The starting design is a 72-residue, three-helix minibinder aimed at a bacterial acetyltransferase, a ribosomal protein N-acetylase. All structures and binding effects here come from computation rather than measurement.

Target: MLIPQLSTPRLILRAFNQQDFDAYADMCGNPEVVRYIGYGKPLSREESWRNLAMMLGHWQLRGYGMWAVEEKSSGEMIGRIGYWQPEDWPGLEIGWSLRRQFWGLGYATEGAKAAMAYGFENWGITELISLIRPENQASRRVAEKLGEKLQSAIALLGAEALVYSITKEDFNLG

Starting design: LTEEELKKLEDIVKELKEFYKDQKEVYKDEGERSPHYRIIKKTFKYLMKESKKVKTSEELKKFISEAEDFLI

Predicted complex (target, then binder):
């Protein structure tokens, strides 16, 4: 399976590898980072390993997925950004999660723009969504910065999620 | 600025201050040795200075956009 590598001024979006695991587990185990993801509970290292395997499995099963995000200046893996659509998901999602110490640097927006541009141009994608808890103001701001618009709200995993969306046409106009 | 716009400015300035307080805790062990903390501190001080210069609706829009990049 070939996972494309993307480059931005400060970031590399690449395939996850085994050396990413400690950084990935740090992210998944941080309650601030995971507060608004899934059921909002930090993962153990064992659970994080299975989650990381699932990220790679998604690429194999769907042909798209979440990239590992590497910071060029340090070589550190700082989070994940990309596509998510498991079975029965409400649409093709673009999402982002960063390790806590890399917040406040504009990295989520920078990486997600590159991921969106690639998917719209290379995978025949015409519309994307982001599912965001109402209380997650930071992610709502990222979605708005990317040009996504609030469309609706749904029940997801026992709680409300806002549905933000953007078409390929609107992305290219912005 | 309208009353609504002034409220918006006050709210985002408050949010910036709370975020920076949280960032100081994140970097408490490294402090100034962290290049990321130094950037965050510099950006925060810049935003606090710029917030006092906002006079028009267009300046507010630009300020909020810059502030929102800092807030993630």

The binder's first two helices sit against the target loop from Arg100 to Leu105. Its third helix and tail lie along the target helix carrying Arg141 and Lys145. Each candidate is compared with the reference, the best design so far. Residues below are the binder's unless marked as the target's.

What does Q23E + H36V do? Gln23, in helix 1, hydrogen-bonds to target Arg100 and the Trp103 backbone. His36, in helix 2, hydrogen-bonds to target Glu71 and rests against Phe102 and Leu105.

Prediction: Computed binding goes down sharply, and no reliable pose emerges. Valine cannot replace histidine's hydrogen bond, though either mutation could be responsible.

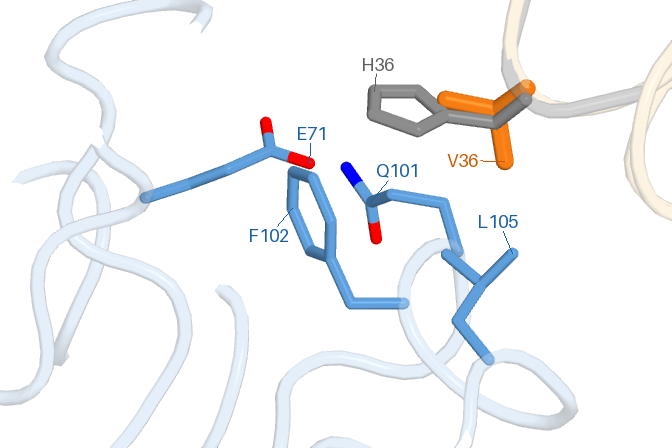
H36V overlaid on the reference pose near target Glu71, Phe102 and Leu105, with the old side chain gray, the new one orange and target residues blue. These views use one predicted model apiece and draw its polar contacts as dashes; the discussion ignores those that don't recur across predictions.

How about S65A + E68D, in helix 3? Ser65 hydrogen-bonds to target Lys145 through both side chain and backbone. Glu68 leans on target Arg141, near the like-charged Glu144.

Prediction: Computed binding is essentially unchanged, and the reference stays. Ala65 keeps only the backbone bond, while Asp68 gains a salt bridge to target Arg141. The loss and gain may cancel.

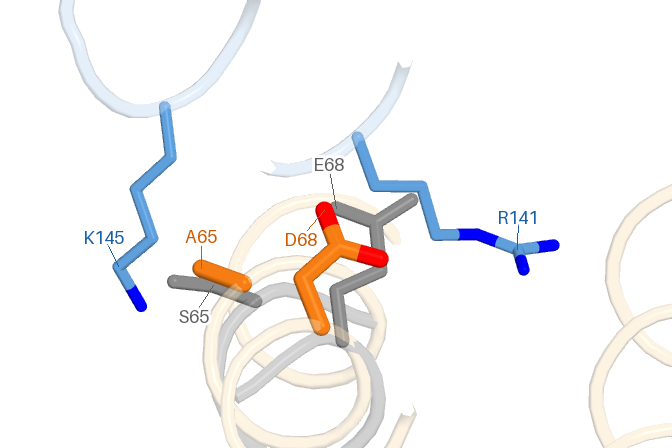
E68D and S65A with target Arg141 and Lys145.

What happens with V26D + S65W? Val26, in helix 1, lies against target Arg100 and Gln101, and Ser65 bonds to target Lys145.

Prediction: This is a far poorer predicted binder, with no dependable placement. Charge at a packing position, or tryptophan's bulk in place of serine, may be the trouble.

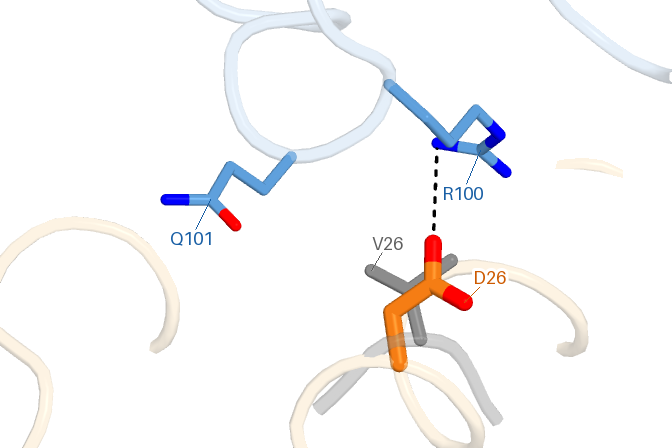
V26D with target Arg100 and Gln101.

Where does Q23I + E68R lead? It replaces the glutamine bonded to the target loop and the glutamate beside target Arg141.

Prediction: Predicted affinity is much lower, and the pose is uncertain. Isoleucine's side chain cannot hydrogen-bond, and Arg68 would plausibly repel target Arg141.

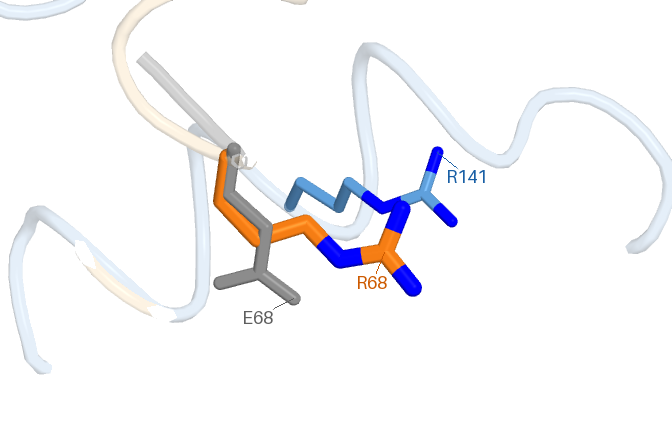
E68R overlaid on the reference pose beside target Arg141.

What of S65T + L71H? Ser65 holds target Lys145, while Leu71, at the end of helix 3, only grazes target Ala138 and Arg141.

Prediction: The pair is computed to be strongly unfavorable. His71 settles against target Ala138 and Ile72 reaches target Ala108, but Thr65 all but loses target Lys145. Losing the backbone bond, which alanine kept, may matter.

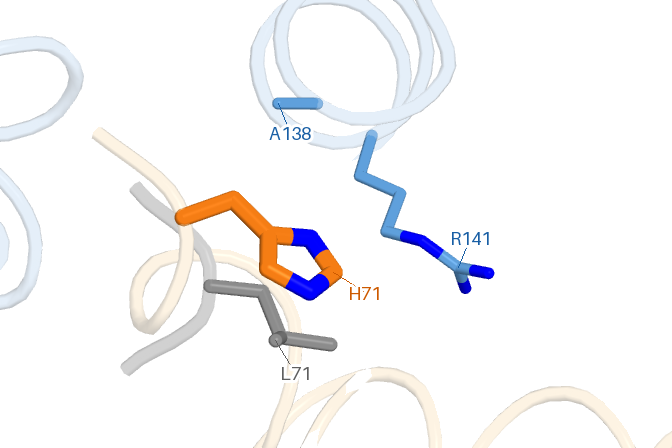
L71H with target Ala138 and Arg141.

How does Q23R + S65D fare? Gln23 bonds to target Arg100 and Trp103, and Ser65 to target Lys145.

Prediction: Predicted affinity is higher, and this becomes the reference. Asp65 keeps the backbone bond and adds a salt bridge to target Lys145. Arg23 bonds to the backbones of target Arg100 and Trp103, despite the like charge nearby. Asp22 now pairs with target Arg100 and Ile72 meets target Arg141, while Tyr27 stops packing against target Gln101. Better charge pairing is a likely reason, though neither mutation can take sole credit.

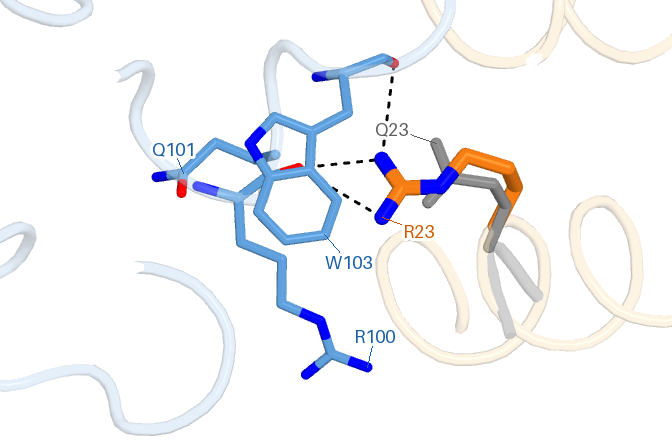
Q23R with target Arg100, Gln101 and Trp103.

What if the charges are swapped, with R23E + E68R? Arg23 holds the target loop's backbone, and Glu68 now has a salt bridge to target Arg141.

Prediction: Computed binding goes down steeply, leaving no convincing pose. Glutamate cannot donate hydrogen bonds to backbone carbonyls, and Arg68 probably turns an attraction into a repulsion.

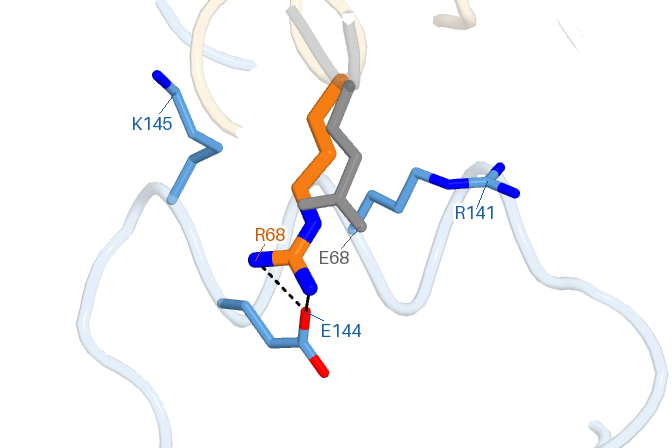
E68R with target Arg141, Glu144 and Lys145.

And R23Y + H36I? Arg23 bonds to the target loop, and His36 to target Glu71.

Prediction: The candidate is a much poorer predicted binder and cannot be placed reliably. Both hydrogen-bonding arrangements are likely disturbed.

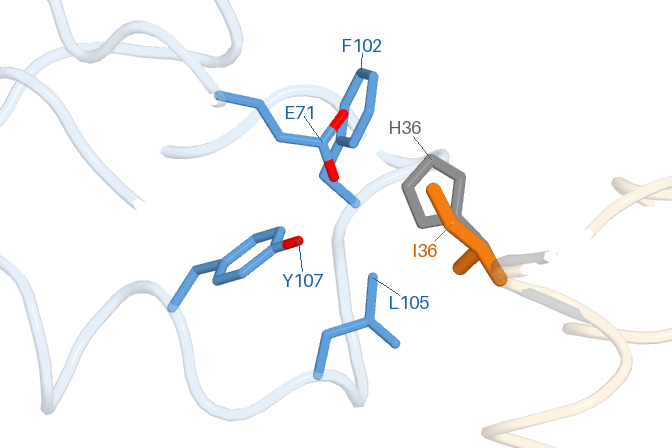
H36I overlaid on the reference pose near target Glu71, Phe102 and Leu105.

What comes of I40Y + E68Y? Ile40, in helix 2, rests on target Leu105, and Glu68 pairs with target Arg141.

Prediction: Predicted affinity is far lower. Tyr40 adds hydrogen bonds to the backbones of target Gln101 and Trp103, but Tyr68 merely lies against target Arg141. Glu15 also loses its salt bridge to that arginine, Val26 leaves target Arg100, and Asp65 loses its backbone bond. The losses apparently outweigh the new bonds.

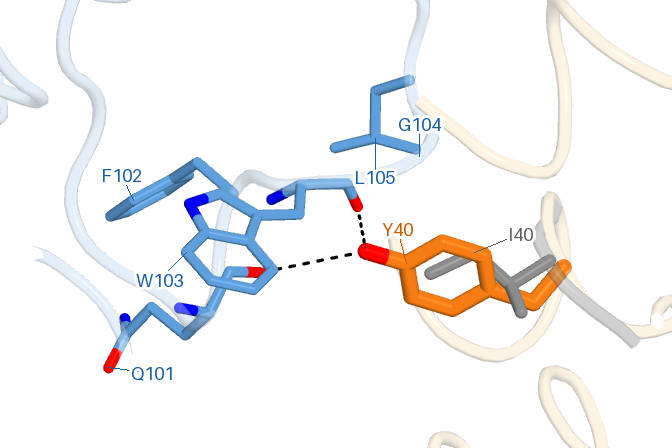
I40Y with the target loop from Gln101 to Leu105.

How does helix 1 take F19R + V26Q? Phe19 covers target Gly104, and Val26 touches target Arg100 and Gln101.

Prediction: These mutations are computed to be very unfavorable, with no trustworthy pose. Polar side chains probably serve these packing positions poorly.

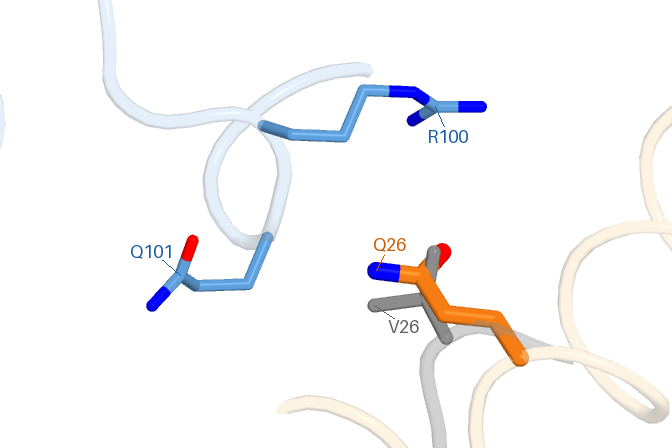
V26Q with target Arg100 and Gln101.

What does R23Q + F70L bring? Arg23 bonds to the backbones of target Arg100 and Trp103, while Phe70, in helix 3, just brushes target Gly104.

Prediction: Computed binding goes up, and both mutations carry forward. Gln23 hydrogen-bonds to target Arg100, Leu70 still hardly meets the target, and Asp22 loses its salt bridge. The contacts do not explain the gain.

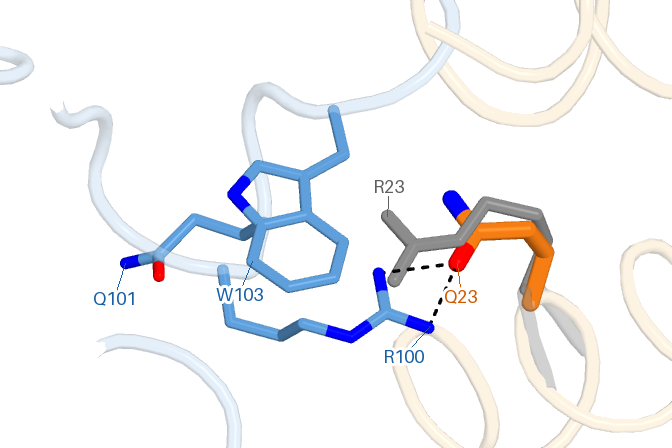
R23Q with target Arg100, Gln101 and Trp103.

What about D22N + I72L? Asp22, in helix 1, now only skims target Arg100. The terminal Ile72 sits against target Arg141 and Val142 and shares a backbone hydrogen bond with target Gly104.

Prediction: Predicted affinity is much lower, and no pose is well supported. Both changes look mild, but lost charge near the arginine or a differently shaped tail could matter.

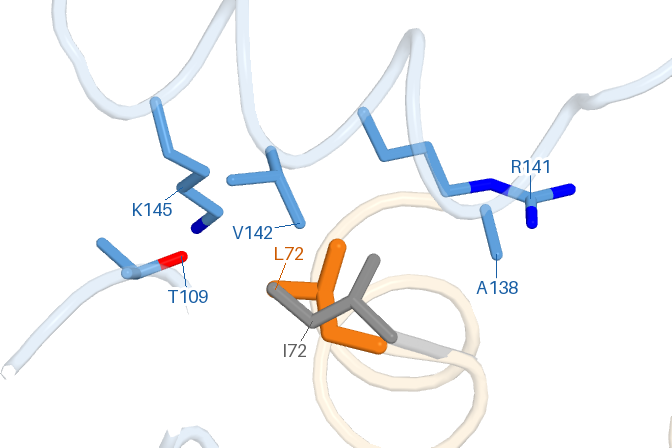
I72L with target Thr109, Ala138, Arg141 and Val142.

How does D22Y + L71E compare? Asp22 is at the fringe of target Arg100, and Leu71 now rests on target Arg141.

Prediction: It is a far poorer predicted binder, with an unsettled pose. Removing an acid near one arginine may cost more than adding one near another returns.

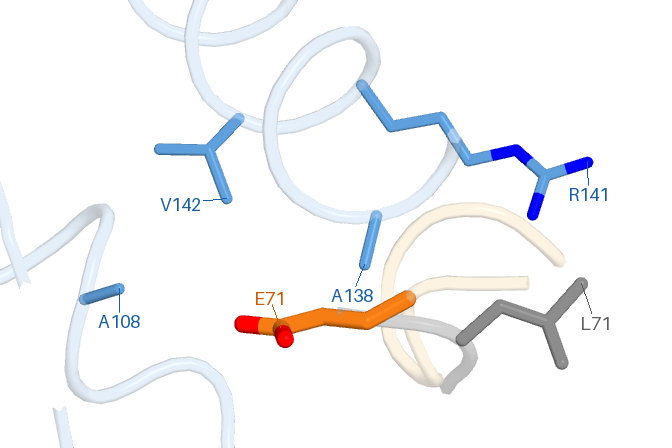
L71E overlaid on the reference pose near target Ala138, Arg141 and Val142.

What do two leucines do in F19L + H36L? Phe19 lies over target Gly104. His36 bonds to target Glu71 and touches Phe102 and Leu105.

Prediction: Computed binding goes down heavily, without a credible pose. Leucine offers neither a flat ring nor a hydrogen bond, and either could be missed.

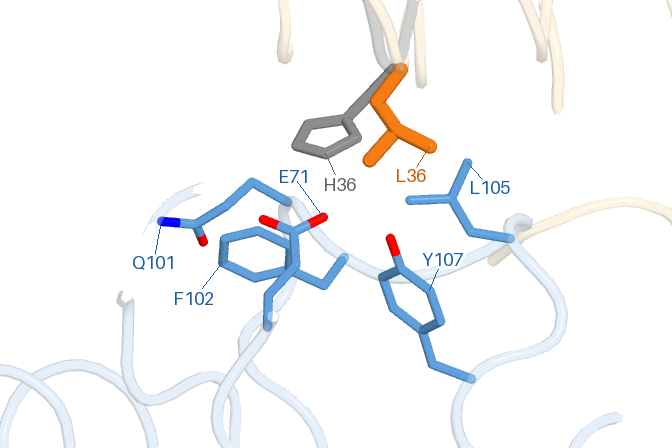
H36L overlaid on the reference pose near target Glu71, Phe102 and Leu105.

What follows from I39V + I72W? Ile39, in helix 2, contacts target Leu105, and Ile72 contacts target Arg141 and Val142.

Prediction: The combination is computed to be highly unfavorable, and its placement is unclear. Valine may fall short of the target leucine, or tryptophan may crowd the tail's site.

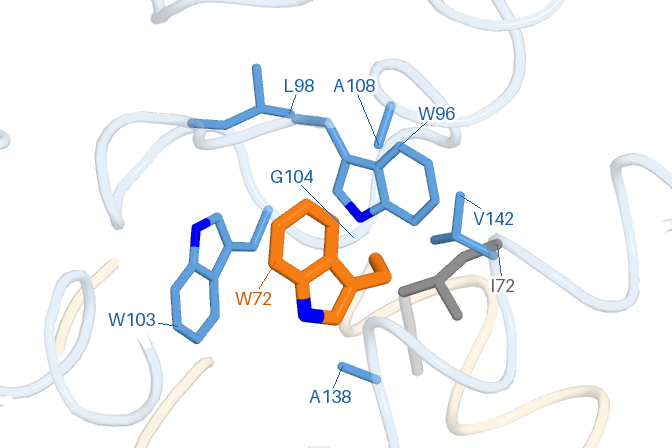
I72W with target Trp96, Trp103, Ala138 and Val142.

What is the effect of E15L + L70Y? Glu15, in helix 1, forms a salt bridge with target Arg141, and Leu70 lightly touches target Gly104.

Prediction: Predicted affinity is far lower. Leu15 makes no lasting target contact, and Tyr70 remains peripheral. Gln23, His36 and Ile72 each pick up a contact, but Val26 leaves target Gln101 and Ile72 leaves target Arg141. The missing salt bridge is a likely contributor.

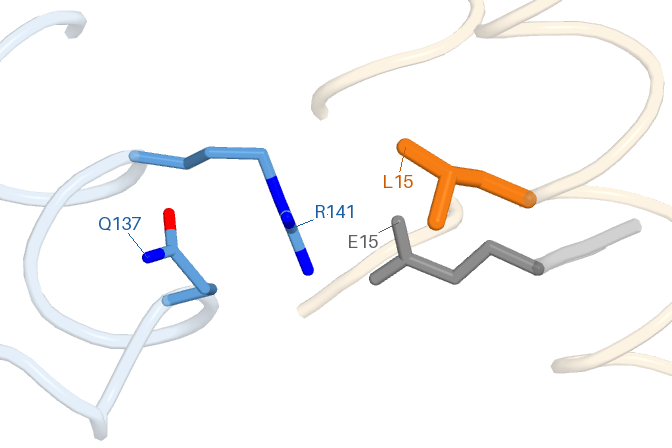
E15L with target Gln137 and Arg141.

How does Q23R + I72Q turn out? Gln23 bonds to target Arg100. Ile72 lies against target Arg141 and Val142, its backbone bonded to target Gly104.

Prediction: This is a better predicted binder and becomes the reference. Arg23 bonds to the backbone of target Arg100, and Asp22 regains its salt bridge. Gln72 gives up target Gly104 and Arg141 but stays against Val142 and hydrogen-bonds to Thr109. The new polar contacts plausibly help, though their shares cannot be separated.

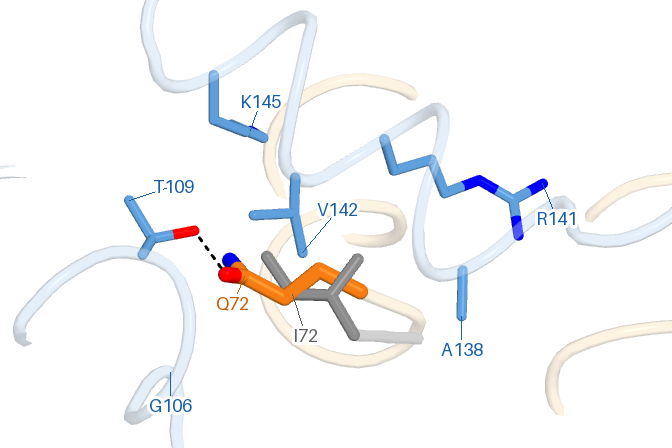
I72Q with target Thr109, Arg141 and Val142.

That candidate is the best overall. It carries Q23R + S65D + F70L + I72Q, has a confidently modelled interface, and is a far better predicted binder than the start.

Final design: LTEEELKKLEDIVKELKEFYKDRKEVYKDEGERSPHYRIIKKTFKYLMKESKKVKTSEELKKFIDEAEDLLQ

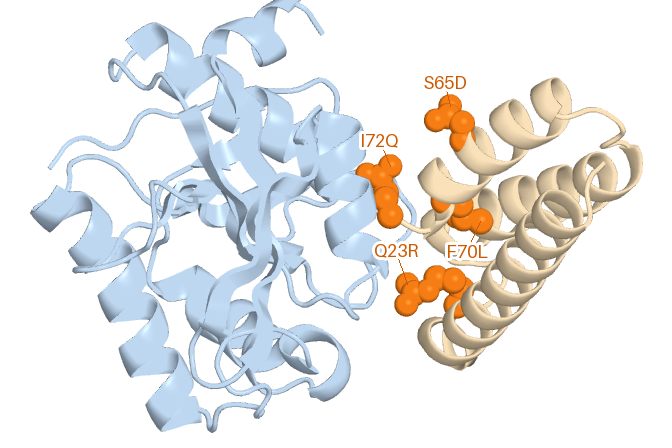
The final complex, with the target pale blue, the binder pale orange and side chains that differ from the start as orange spheres.

What does this target want? Mutations always came in pairs, so lessons about single positions are inferences. The predictions favor acids facing its basic residues: Glu15 and an acid at 68 for target Arg141, Asp65 and Asp69 for target Lys145, and Asp22 for target Arg100.

Along the target loop, they favor packing from Phe19, Val26, Ile40 and Leu70, and hydrogen bonds from Tyr27 and from arginine or glutamine at 23. His36 ties the binder to target Glu71. At the tail, they favor Leu71 against target Arg141 and a glutamine at 72 that reaches target Thr109.

The predictions disfavor candidates that remove the acids at 15, 22 or 68, make His36 aliphatic, put polar residues at 19, 26 or 71, or place tryptophan at 65 or 72.